# What a nanobody needs to hold one face of a helix-turn-helix regulator

## The surface being covered

The target is a helix-turn-helix transcriptional regulator from Priestia, a member of a family of DNA-binding proteins. The binder is a nanobody, a single antibody domain that reaches its target mainly through three loops, CDR1, CDR2 and CDR3. Both chains are numbered sequentially from their first residue.

Target sequence: MDKFFKDNWLERLEARVKDMSITDLLRIQRTVDKLDLTDFFNITGVARSTVCKIENGKRTMSQLVYQTIVSYLEGNFDEKIKIYKANK

Starting nanobody: QVQLQESGGGLVQSGGSLRLSCAASRNINRFSLMGWYRQAPGNQRELVASILVTGITAYVDSVKGRFTISRDIAENTVYLQMNSLNPEDTAVYYCKGHYFLGGEINDYWGKGTQVTVSS

Modelled complex:
Amino acid sequence: MDKFFKDNWLERLEARVKDMSITDLLRIQRTVDKLDLTDFFNITGVARSTVCKIENGKRTMSQLVYQTIVSYLEGNFDEKIKIYKANK
Amino acid sequence: QVQLQESGGGLVQSGGSLRLSCAASRNINRFSLMGWYRQAPGNQRELVASILVTGITAYVDSVKGRFTISRDIAENTVYLQMNSLNPEDTAVYYCKGHYFLGGEINDYWGKGTQVTVSS
């Protein structure tokens, strides 16, 4: 009985990670990259207040901001991040 | 394109150890999750271990204490250290990654590496 209901919590964790919103991904990835809002602005050009409001659910993304965040999440700023951190 | 390539499989005696490697074509710090699955003949592919982008690891009960998932960001590689192997661990082992591309998180799989544990 317990084994039948104990199931696959690890598979459920993987499914939850796959279902994360772009806003959740932005927050997590920025933290993993150790980029504060000023760093993120200097790398991507997205204003500090814009990122703050997006991450808190207070603002929808414009198309330009959306495409920039998608590009960040896809790894297209990785080289710029590396250079930025080396010069900081 | 996102590619994952496993290596390190082989034949090992019961009680032995192997280390599997999964080399990624994209920065592993961008995979929201990476993991190892295995498939024995006649069975469905089953999850073995996962590592989140945050570094948190998780394992199925049958491998806890024997297997360790880890990563080396500099080498862009995820590992599965397998100790105290027994014949029931015999399977093709697959690397899986969750990578954001094309506006959504997608699953990517390696081709697999055979692990055979003899009695």

The nanobody covers a mostly helical surface with two characters. One is acidic: the target's Glu14 lies under the middle of the interface, Asp33 and Asp78 lie near CDR1, and Glu74 lies near CDR3. The other is greasy: the target's Leu10, Val17, Ile22, Leu25, Val70 and Leu73 offer hydrophobic contacts between the charges. The starting nanobody answers with Arg30 and Lys96 for the acids, and with residues such as Leu33 and Phe100 for the hydrophobic patches.

Structures and binding effects alike are computed, with a model judging each interface, and none of it is measured in the lab. Each variant below is compared with the reference, meaning the best design up to that point.

## Lys96 and the target's Glu14

Q: What happens with Lys96Asn/Gly102Leu? In the starting nanobody, which is the first reference, Lys96 in CDR3 forms a salt bridge with the target's Glu14. Gly102, also in CDR3, makes a backbone hydrogen bond to the target's Glu74.

A: The variant is predicted to bind much worse, so the reference stays. Asn96 has no steady contact with the target, while Leu102 keeps the backbone hydrogen bond. The likely reason is charge: neutral Asn cannot form a salt bridge with Glu14. Any share due to Leu102 remains open.

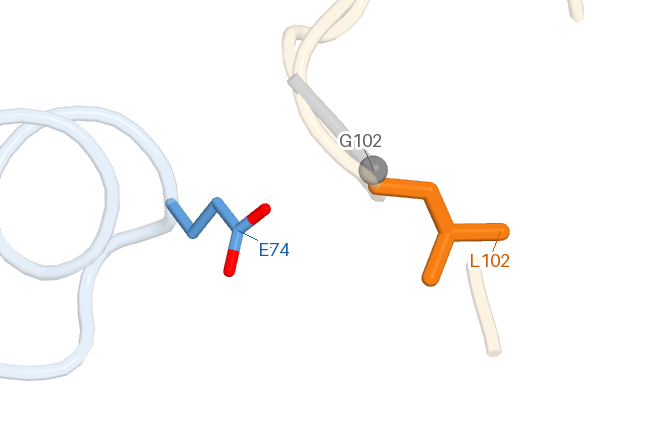
Gly102Leu beside the target's Glu74, with the old side chain in gray, the new one in orange and the target in blue. These views use one predicted model apiece and draw its polar contacts as dashes; the text goes by what most predictions agree on, which may be fewer bonds.

Q: What if position 96 stays positive, as in Leu52Gln/Lys96Arg? Leu52, in CDR2, makes only slight contact with the target's Val17, and Lys96 holds its salt bridge with Glu14.

A: This variant underperforms the reference in silico, and the reference is kept. Arg96 preserves the salt bridge but now sits close to the target's Lys18, and Gln52 makes only a slight contact with the target's Leu13. Repulsion between Arg96 and Lys18 may be part of the cost, though the two replacements are not separated.

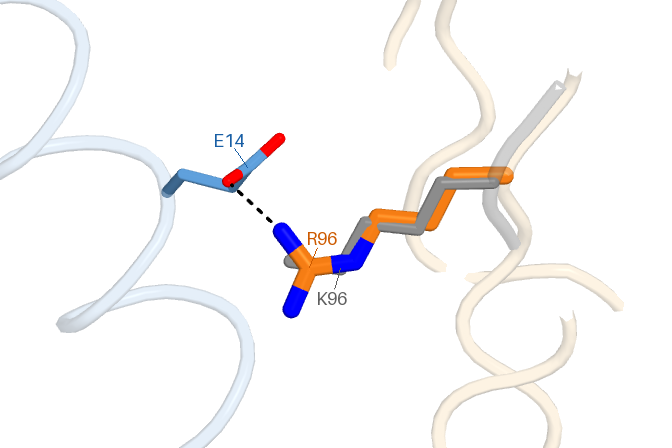
Lys96Arg and the target's Glu14.

## CDR3 and the hydrophobic patch

Q: How does Asn27Lys/Phe100Met fare? Asn27, in CDR1, hydrogen-bonds to the target's Asp78. Phe100, in CDR3, packs against the target's Ile22, Leu25, Val70, Leu73 and Glu74.

A: Predicted affinity decreases, and the reference does not change. Lys27 makes only slight contact with Asp78, despite its opposite charge. Met100 still packs against Ile22, Val70 and Leu73, but no longer against Leu25 or Glu74. Losing the Asn27 hydrogen bond is a plausible contributor, but the pair leaves the blame undivided.

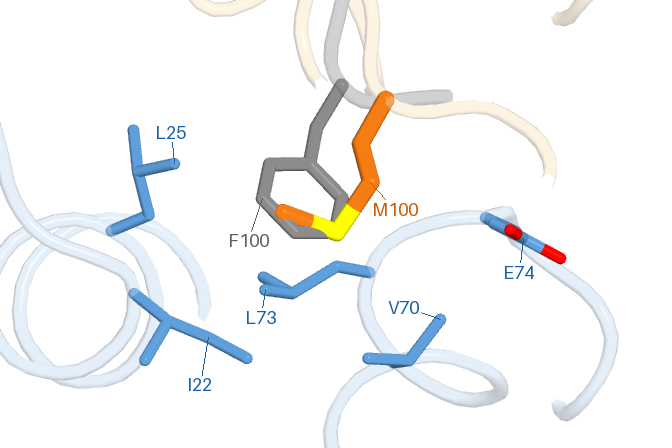
Phe100Met among the target's Ile22, Leu25, Val70, Leu73 and Glu74.

Q: Can the interface accept Leu33Gly/Gly103Pro? Leu33, in CDR1, packs against the target's Glu14 and Val17. Gly103, in CDR3, lightly touches the target's Tyr66, Val70 and Glu74.

A: Predicted affinity is much lower, and the reference stands. The model cannot place either new residue with confidence, so there are no reliable new contacts to read. One likely factor is that Gly has no side chain with which to replace Leu33's hydrophobic packing. The effect of Pro103 cannot be told apart from it.

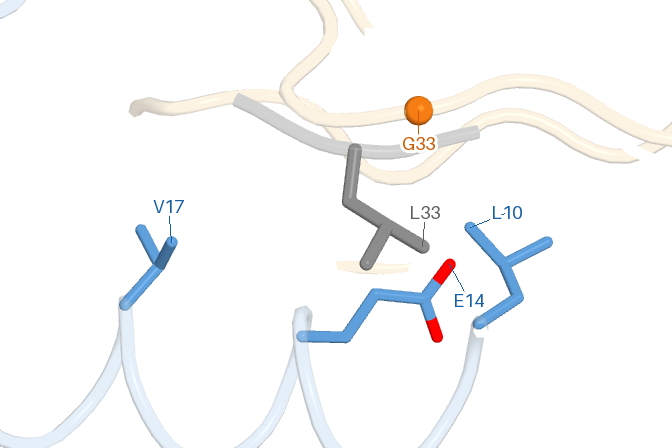
Leu33Gly near the target's Leu10, Glu14 and Val17.

Q: What does His98Arg/Phe100Ile do? His98, in CDR3, packs against the target's Glu14 and Lys18, and Phe100 covers the hydrophobic patch described above.

A: The variant is predicted to bind worse, so it is not carried forward. On paper Arg98 gains a good deal: a salt bridge with Glu14, a hydrogen bond to Glu14's backbone, and packing against the target's Val17 and Lys18. Ile100 keeps Ile22, Val70 and Leu73 but loses Leu25 and Glu74. A few contacts elsewhere also vanish, including the hydrogen bond from Arg30 to the backbone of the target's Tyr72. The contacts do not settle why the sum is negative.

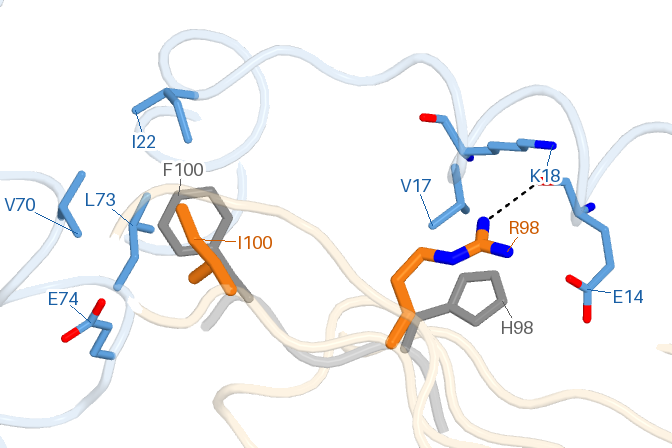
His98Arg and Phe100Ile with the target's Glu14, Val17, Lys18, Ile22, Val70, Leu73 and Glu74.

Q: And His98Tyr/Phe100Val, at the same two positions? The old residues are again His98, against the target's Glu14 and Lys18, and Phe100, against the hydrophobic patch.

A: This variant outperforms the reference in silico and becomes the new reference. Tyr98 hydrogen-bonds to Glu14 and packs against Glu14, Val17 and Lys18. Val100 packs only against Leu73, far less than Phe100 did. Tyr98's larger aromatic side chain probably helps by adding packing on Val17. Whether Val100 helps, or is merely tolerated, cannot be read from the pair.

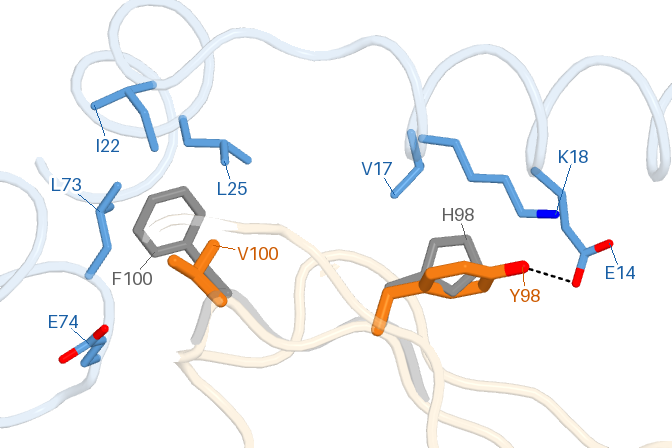
His98Tyr and Phe100Val with the target's Glu14, Val17, Lys18, Ile22, Leu25, Leu73 and Glu74.

## Tyr99, Arg30 and the acidic residues

Q: What becomes of Arg26Leu/Tyr99Ile? Arg26, in CDR1, grazes the target's Glu74. Tyr99, in CDR3, packs against Glu74 and hydrogen-bonds to its backbone.

A: The variant is predicted to bind much more weakly, and the reference with Tyr98 and Val100 remains. Neither Leu26 nor Ile99 has a steady contact with the target. The loss of Tyr99's aromatic packing on Glu74 is the likelier reason, since Arg26 contributed little contact to begin with.

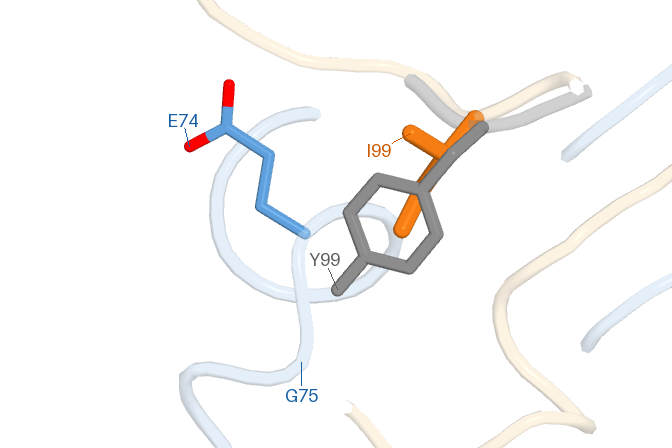
Tyr99Ile near the target's Glu74 and Gly75.

Q: Could hydrophobic residues serve in Arg30Leu/Ser50Phe? Arg30, in CDR1, forms salt bridges with the target's Asp33 and Asp78, hydrogen-bonds to Gln29 and packs against Gly75. Ser50, in CDR2, lightly touches the target's Leu13.

A: Predicted affinity drops sharply, and the reference is unchanged. The nanobody shifts on the target. Leu30 packs against the target's Leu73 and Glu74, and Phe50 against Leu10 and Leu13, but the hydrogen bonds from Asn27 and from the backbone of Asn29 are gone. A likely reason is that uncharged Leu cannot pair with two aspartates. Phe50 may also play a part in the shift.

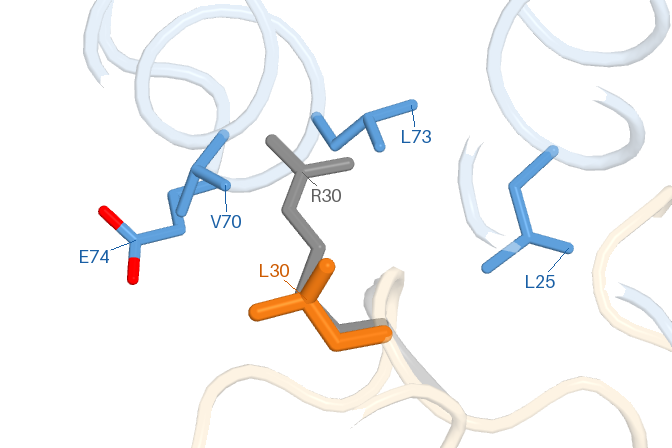
Arg30Leu near the target's Leu25, Val70, Leu73 and Glu74, with the old binder laid onto the new pose.

Q: What does a positive charge next door do, in Asn29Lys/Ile105Leu? Asn29, in CDR1, makes a backbone hydrogen bond to the target's Gln29. Ile105, in CDR3, packs against the target's Val17 and Lys18.

A: Predicted affinity increases, and this variant becomes the reference, now carrying Lys29, Tyr98, Val100 and Leu105. Lys29 keeps the backbone hydrogen bond and adds a salt bridge with Asp33, although it also comes near the target's Lys85. Leu105 packs against Val17 and Leu25. The new pairing of opposite charges at Asp33 is a reasonable explanation, with Leu105's share unresolved.

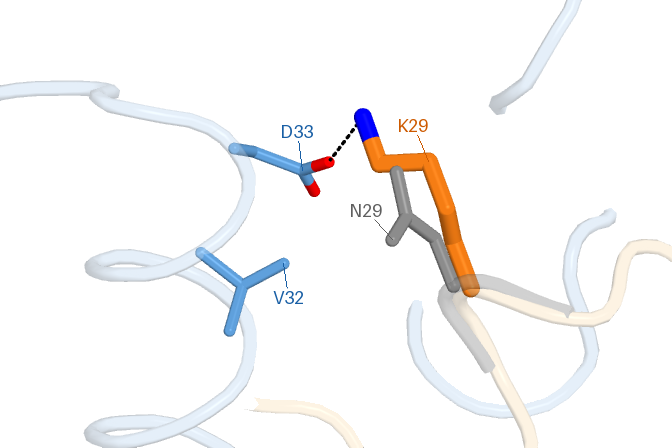
Asn29Lys near the target's Val32 and Asp33.

Q: What is left after Tyr99Gly/Gly102Ser? Tyr99 packs against the target's Glu74 and hydrogen-bonds to its backbone, while Gly102 makes its own backbone hydrogen bond to Glu74.

A: The variant is predicted to bind much worse, and the reference holds. Neither Gly99 nor Ser102 is placed confidently. Gly has no side chain to pack on Glu74, which probably accounts for some of the loss. Ser102 could account for some too.

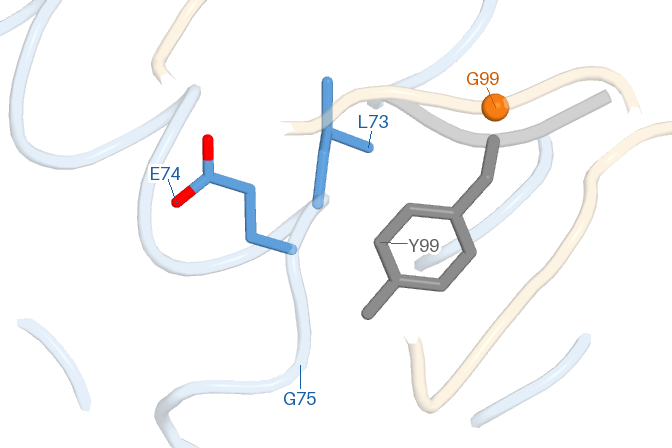
Tyr99Gly near the target's Leu73, Glu74 and Gly75.

Q: Does Tyr99 need its hydroxyl group? Tyr59Ala/Tyr99Phe removes it, and also trims Tyr59, a CDR2 residue that lightly touches the target's Trp9 and Leu10. Tyr99 has the same two contacts with Glu74 as before.

A: Predicted affinity is about level with the reference, which is kept. Phe99 loses the hydrogen bond but still packs against Glu74, and Ala59 lightly touches Leu10. This suggests that the aromatic ring at position 99 matters more than its hydroxyl.

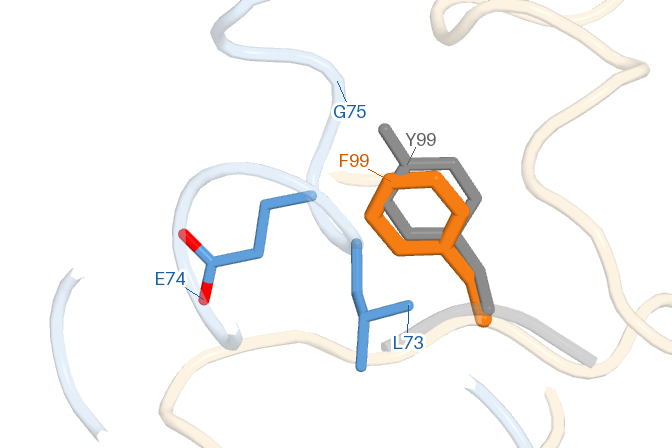
Tyr99Phe near the target's Leu73, Glu74 and Gly75.

## CDR1 and its charged partners

Q: Is Lys a fair substitute for Arg in Arg30Lys/Leu101Glu? Arg30 has its salt bridges with the target's Asp33 and Asp78, its hydrogen bond to Gln29 and its packing on Gly75. Leu101, in CDR3, only grazes the target's Glu74.

A: The variant is predicted to bind more weakly, and the reference stays in place. Lys30 retains both salt bridges and packs against the target's Gln29, Tyr72 and Gly75, but its neighbor Lys29 loses the salt bridge with Asp33. Glu101 still grazes Glu74, and bringing two negative charges near each other is a plausible cost.

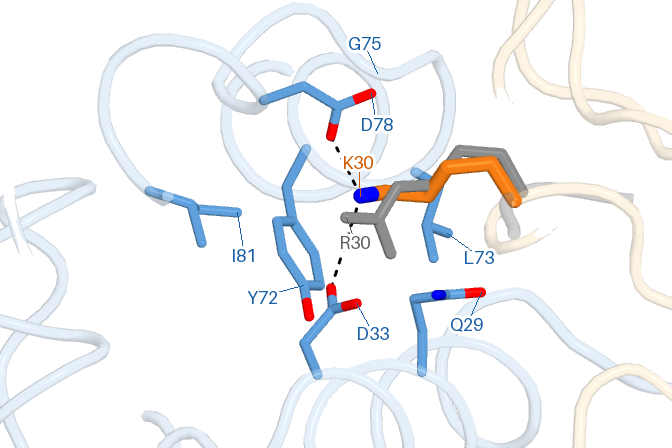
Arg30Lys with the target's Gln29, Asp33, Tyr72, Leu73, Gly75, Asp78 and Ile81.

Q: How much rests on the residues in Asn27Gly/Val53Met? Asn27 hydrogen-bonds to the target's Asp78 and packs against it. Val53, in CDR2, packs against the target's Val32.

A: Predicted affinity is far lower, so the reference is retained. Gly27 has no steady contact, and Met53 packs against the target's Ile28 and Gln29 instead of Val32. The backbone hydrogen bond to Gln29 passes from Lys29 to Arg30. Gly's missing side chain, which leaves Asp78 without its polar partner at position 27, is a likely factor, though Met53 may add to the loss.

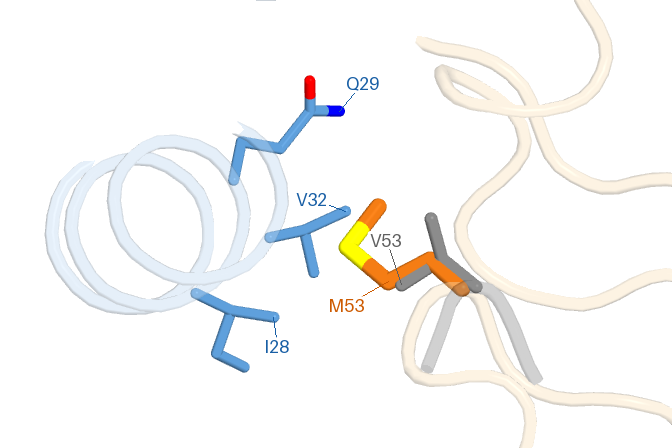
Val53Met near the target's Ile28, Gln29 and Val32.

Q: What does a negative charge do at position 98, in Arg26Asn/Tyr98Asp? Arg26 grazes the target's Glu74. Tyr98 hydrogen-bonds to Glu14 and packs against Glu14 and Lys18.

A: The variant underperforms in silico, and the reference is unchanged. Asp98 makes only slight contact with Lys18, and Asn26 has no steady contact. Acidic Asp is probably a poor neighbor for acidic Glu14. A new salt bridge between the binder's Asp107 and the target's Lys18 does not make up the difference.

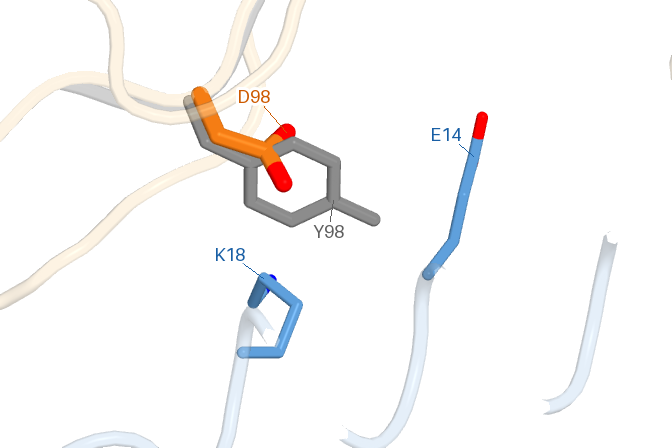
Tyr98Asp near the target's Glu14 and Lys18.

Q: What follows from Ser32Pro/Ala58Gly? Ser32, in CDR1, lightly touches the target's Val17 and Leu25. Ala58, in CDR2, packs against the target's Trp9 and Leu10.

A: This variant is predicted to bind better and becomes the reference, adding Pro32 and Gly58 to the earlier replacements. Pro32 packs against Leu25, while Gly58 only grazes Trp9 and Leu10. Nonpolar Pro plausibly suits Leu25 better than polar Ser does. The contacts offer no clear benefit from Gly58.

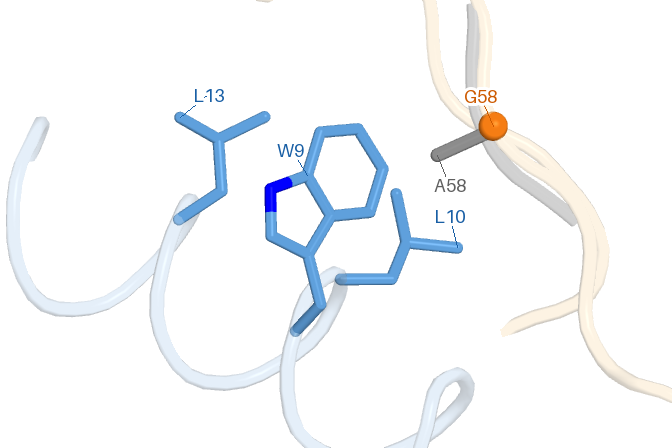
Ala58Gly near the target's Trp9, Leu10 and Leu13.

## CDR1 beside CDR3

Q: Can two close relatives stand in, as in Arg30Lys/Tyr98Phe? Arg30 holds the target's Asp33 and Asp78, and Tyr98 hydrogen-bonds to Glu14 and packs against Glu14 and Lys18.

A: Predicted affinity barely differs, and the reference is kept. Lys30 retains both salt bridges. Phe98 loses the hydrogen bond but packs against Glu14, Val17 and Lys18. Lys29 again loses its salt bridge with Asp33, while the binder's Ser50 gains a hydrogen bond to Glu14. The simplest reading is that positive charge at 30 and an aromatic ring at 98 preserve most of what matters.

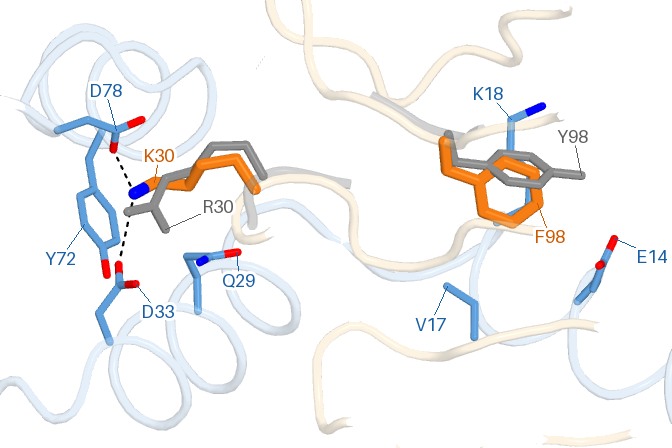
Arg30Lys and Tyr98Phe with the target's Glu14, Val17, Lys18, Gln29, Asp33, Tyr72 and Asp78.

Q: What if the positive charge moves, as in Arg30Ser/Pro32Arg? Arg30 has the same partners as before, and Pro32 packs against the target's Leu25.

A: The variant is predicted to bind much worse, and the reference remains. Neither residue is placed confidently. Ser30 cannot form salt bridges with Asp33 and Asp78, which probably matters. Arg32 may also contribute.

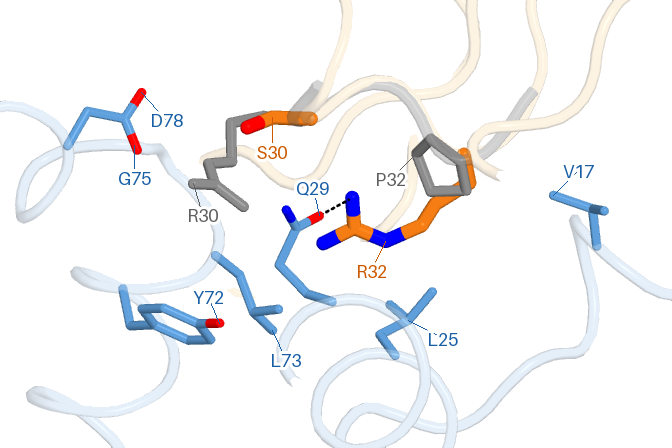
Arg30Ser and Pro32Arg near the target's Val17, Leu25, Gln29, Tyr72, Leu73, Gly75 and Asp78.

Q: Is there room for aromatic rings in Leu33Phe/Tyr59Phe? Leu33 packs against the target's Glu14 and Val17, and Tyr59 lightly touches Leu10.

A: Predicted affinity is essentially unchanged, so the reference stays as it is. Phe33 packs against the same two residues, and Phe59 makes a backbone hydrogen bond to the target's Trp9. Phe is hydrophobic like Leu, which may be why position 33 accepts it.

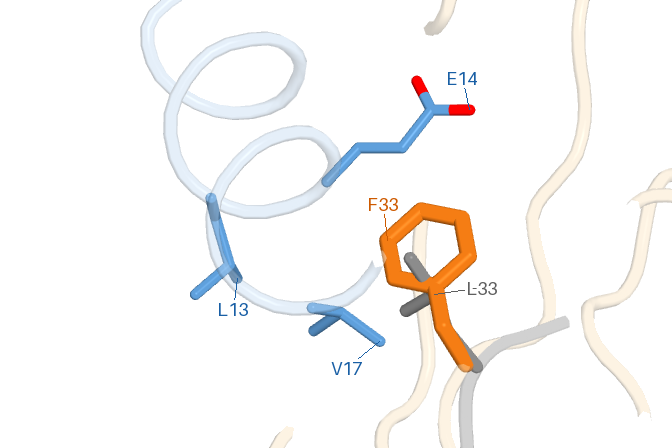
Leu33Phe near the target's Leu13, Glu14 and Val17.

## What this target wants from a binder

The best design is the reference set by Ser32Pro/Ala58Gly. It differs from the start by Asn29Lys, Ser32Pro, Ala58Gly, His98Tyr, Phe100Val and Ile105Leu, and is predicted to bind far better than the starting nanobody.

Final nanobody: QVQLQESGGGLVQSGGSLRLSCAASRNIKRFPLMGWYRQAPGNQRELVASILVTGITGYVDSVKGRFTISRDIAENTVYLQMNSLNPEDTAVYYCKGYYVLGGELNDYWGKGTQVTVSS

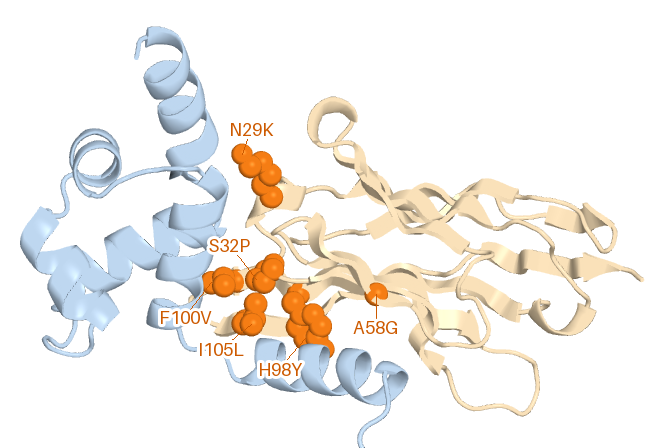
The whole final complex, with the target in pale blue, the binder in pale orange, and the side chains that differ from the start as orange spheres.

The predictions favor positive charge where the target is acidic. Position 30 faces Asp33 and Asp78: Arg serves well, Lys costs little in one pairing, and both variants with an uncharged residue there fare much worse. Lys96 suits Glu14, where Asn appears costly and Arg may come too close to the target's Lys18. Lys29 probably adds a useful link to Asp33. Asn27 looks worth keeping for Asp78, since neither Lys nor Gly preserves its hydrogen bond.

CDR3 seems to want aromatic rings at two positions. At 99, facing Glu74, Tyr and Phe score alike, while the variants with Ile or Gly fall far behind. At 98, Tyr or Phe is favored beside Glu14, Val17 and Lys18, whereas variants with Asp or Arg do worse. Position 33 wants a hydrophobic side chain, Leu or Phe, against Val17, and Pro32 seems to suit Leu25.

The things to avoid are Gly in place of a side chain that carries contacts, acidic residues near Glu14 or Glu74, and loss of charge at position 30. Position 100 is a caution against counting contacts: Val touches less than Phe, Met or Ile, yet belongs to the best design. Because every variant pairs two replacements, these lessons are strongest where several variants agree, and whether any of these designs truly binds is unknown.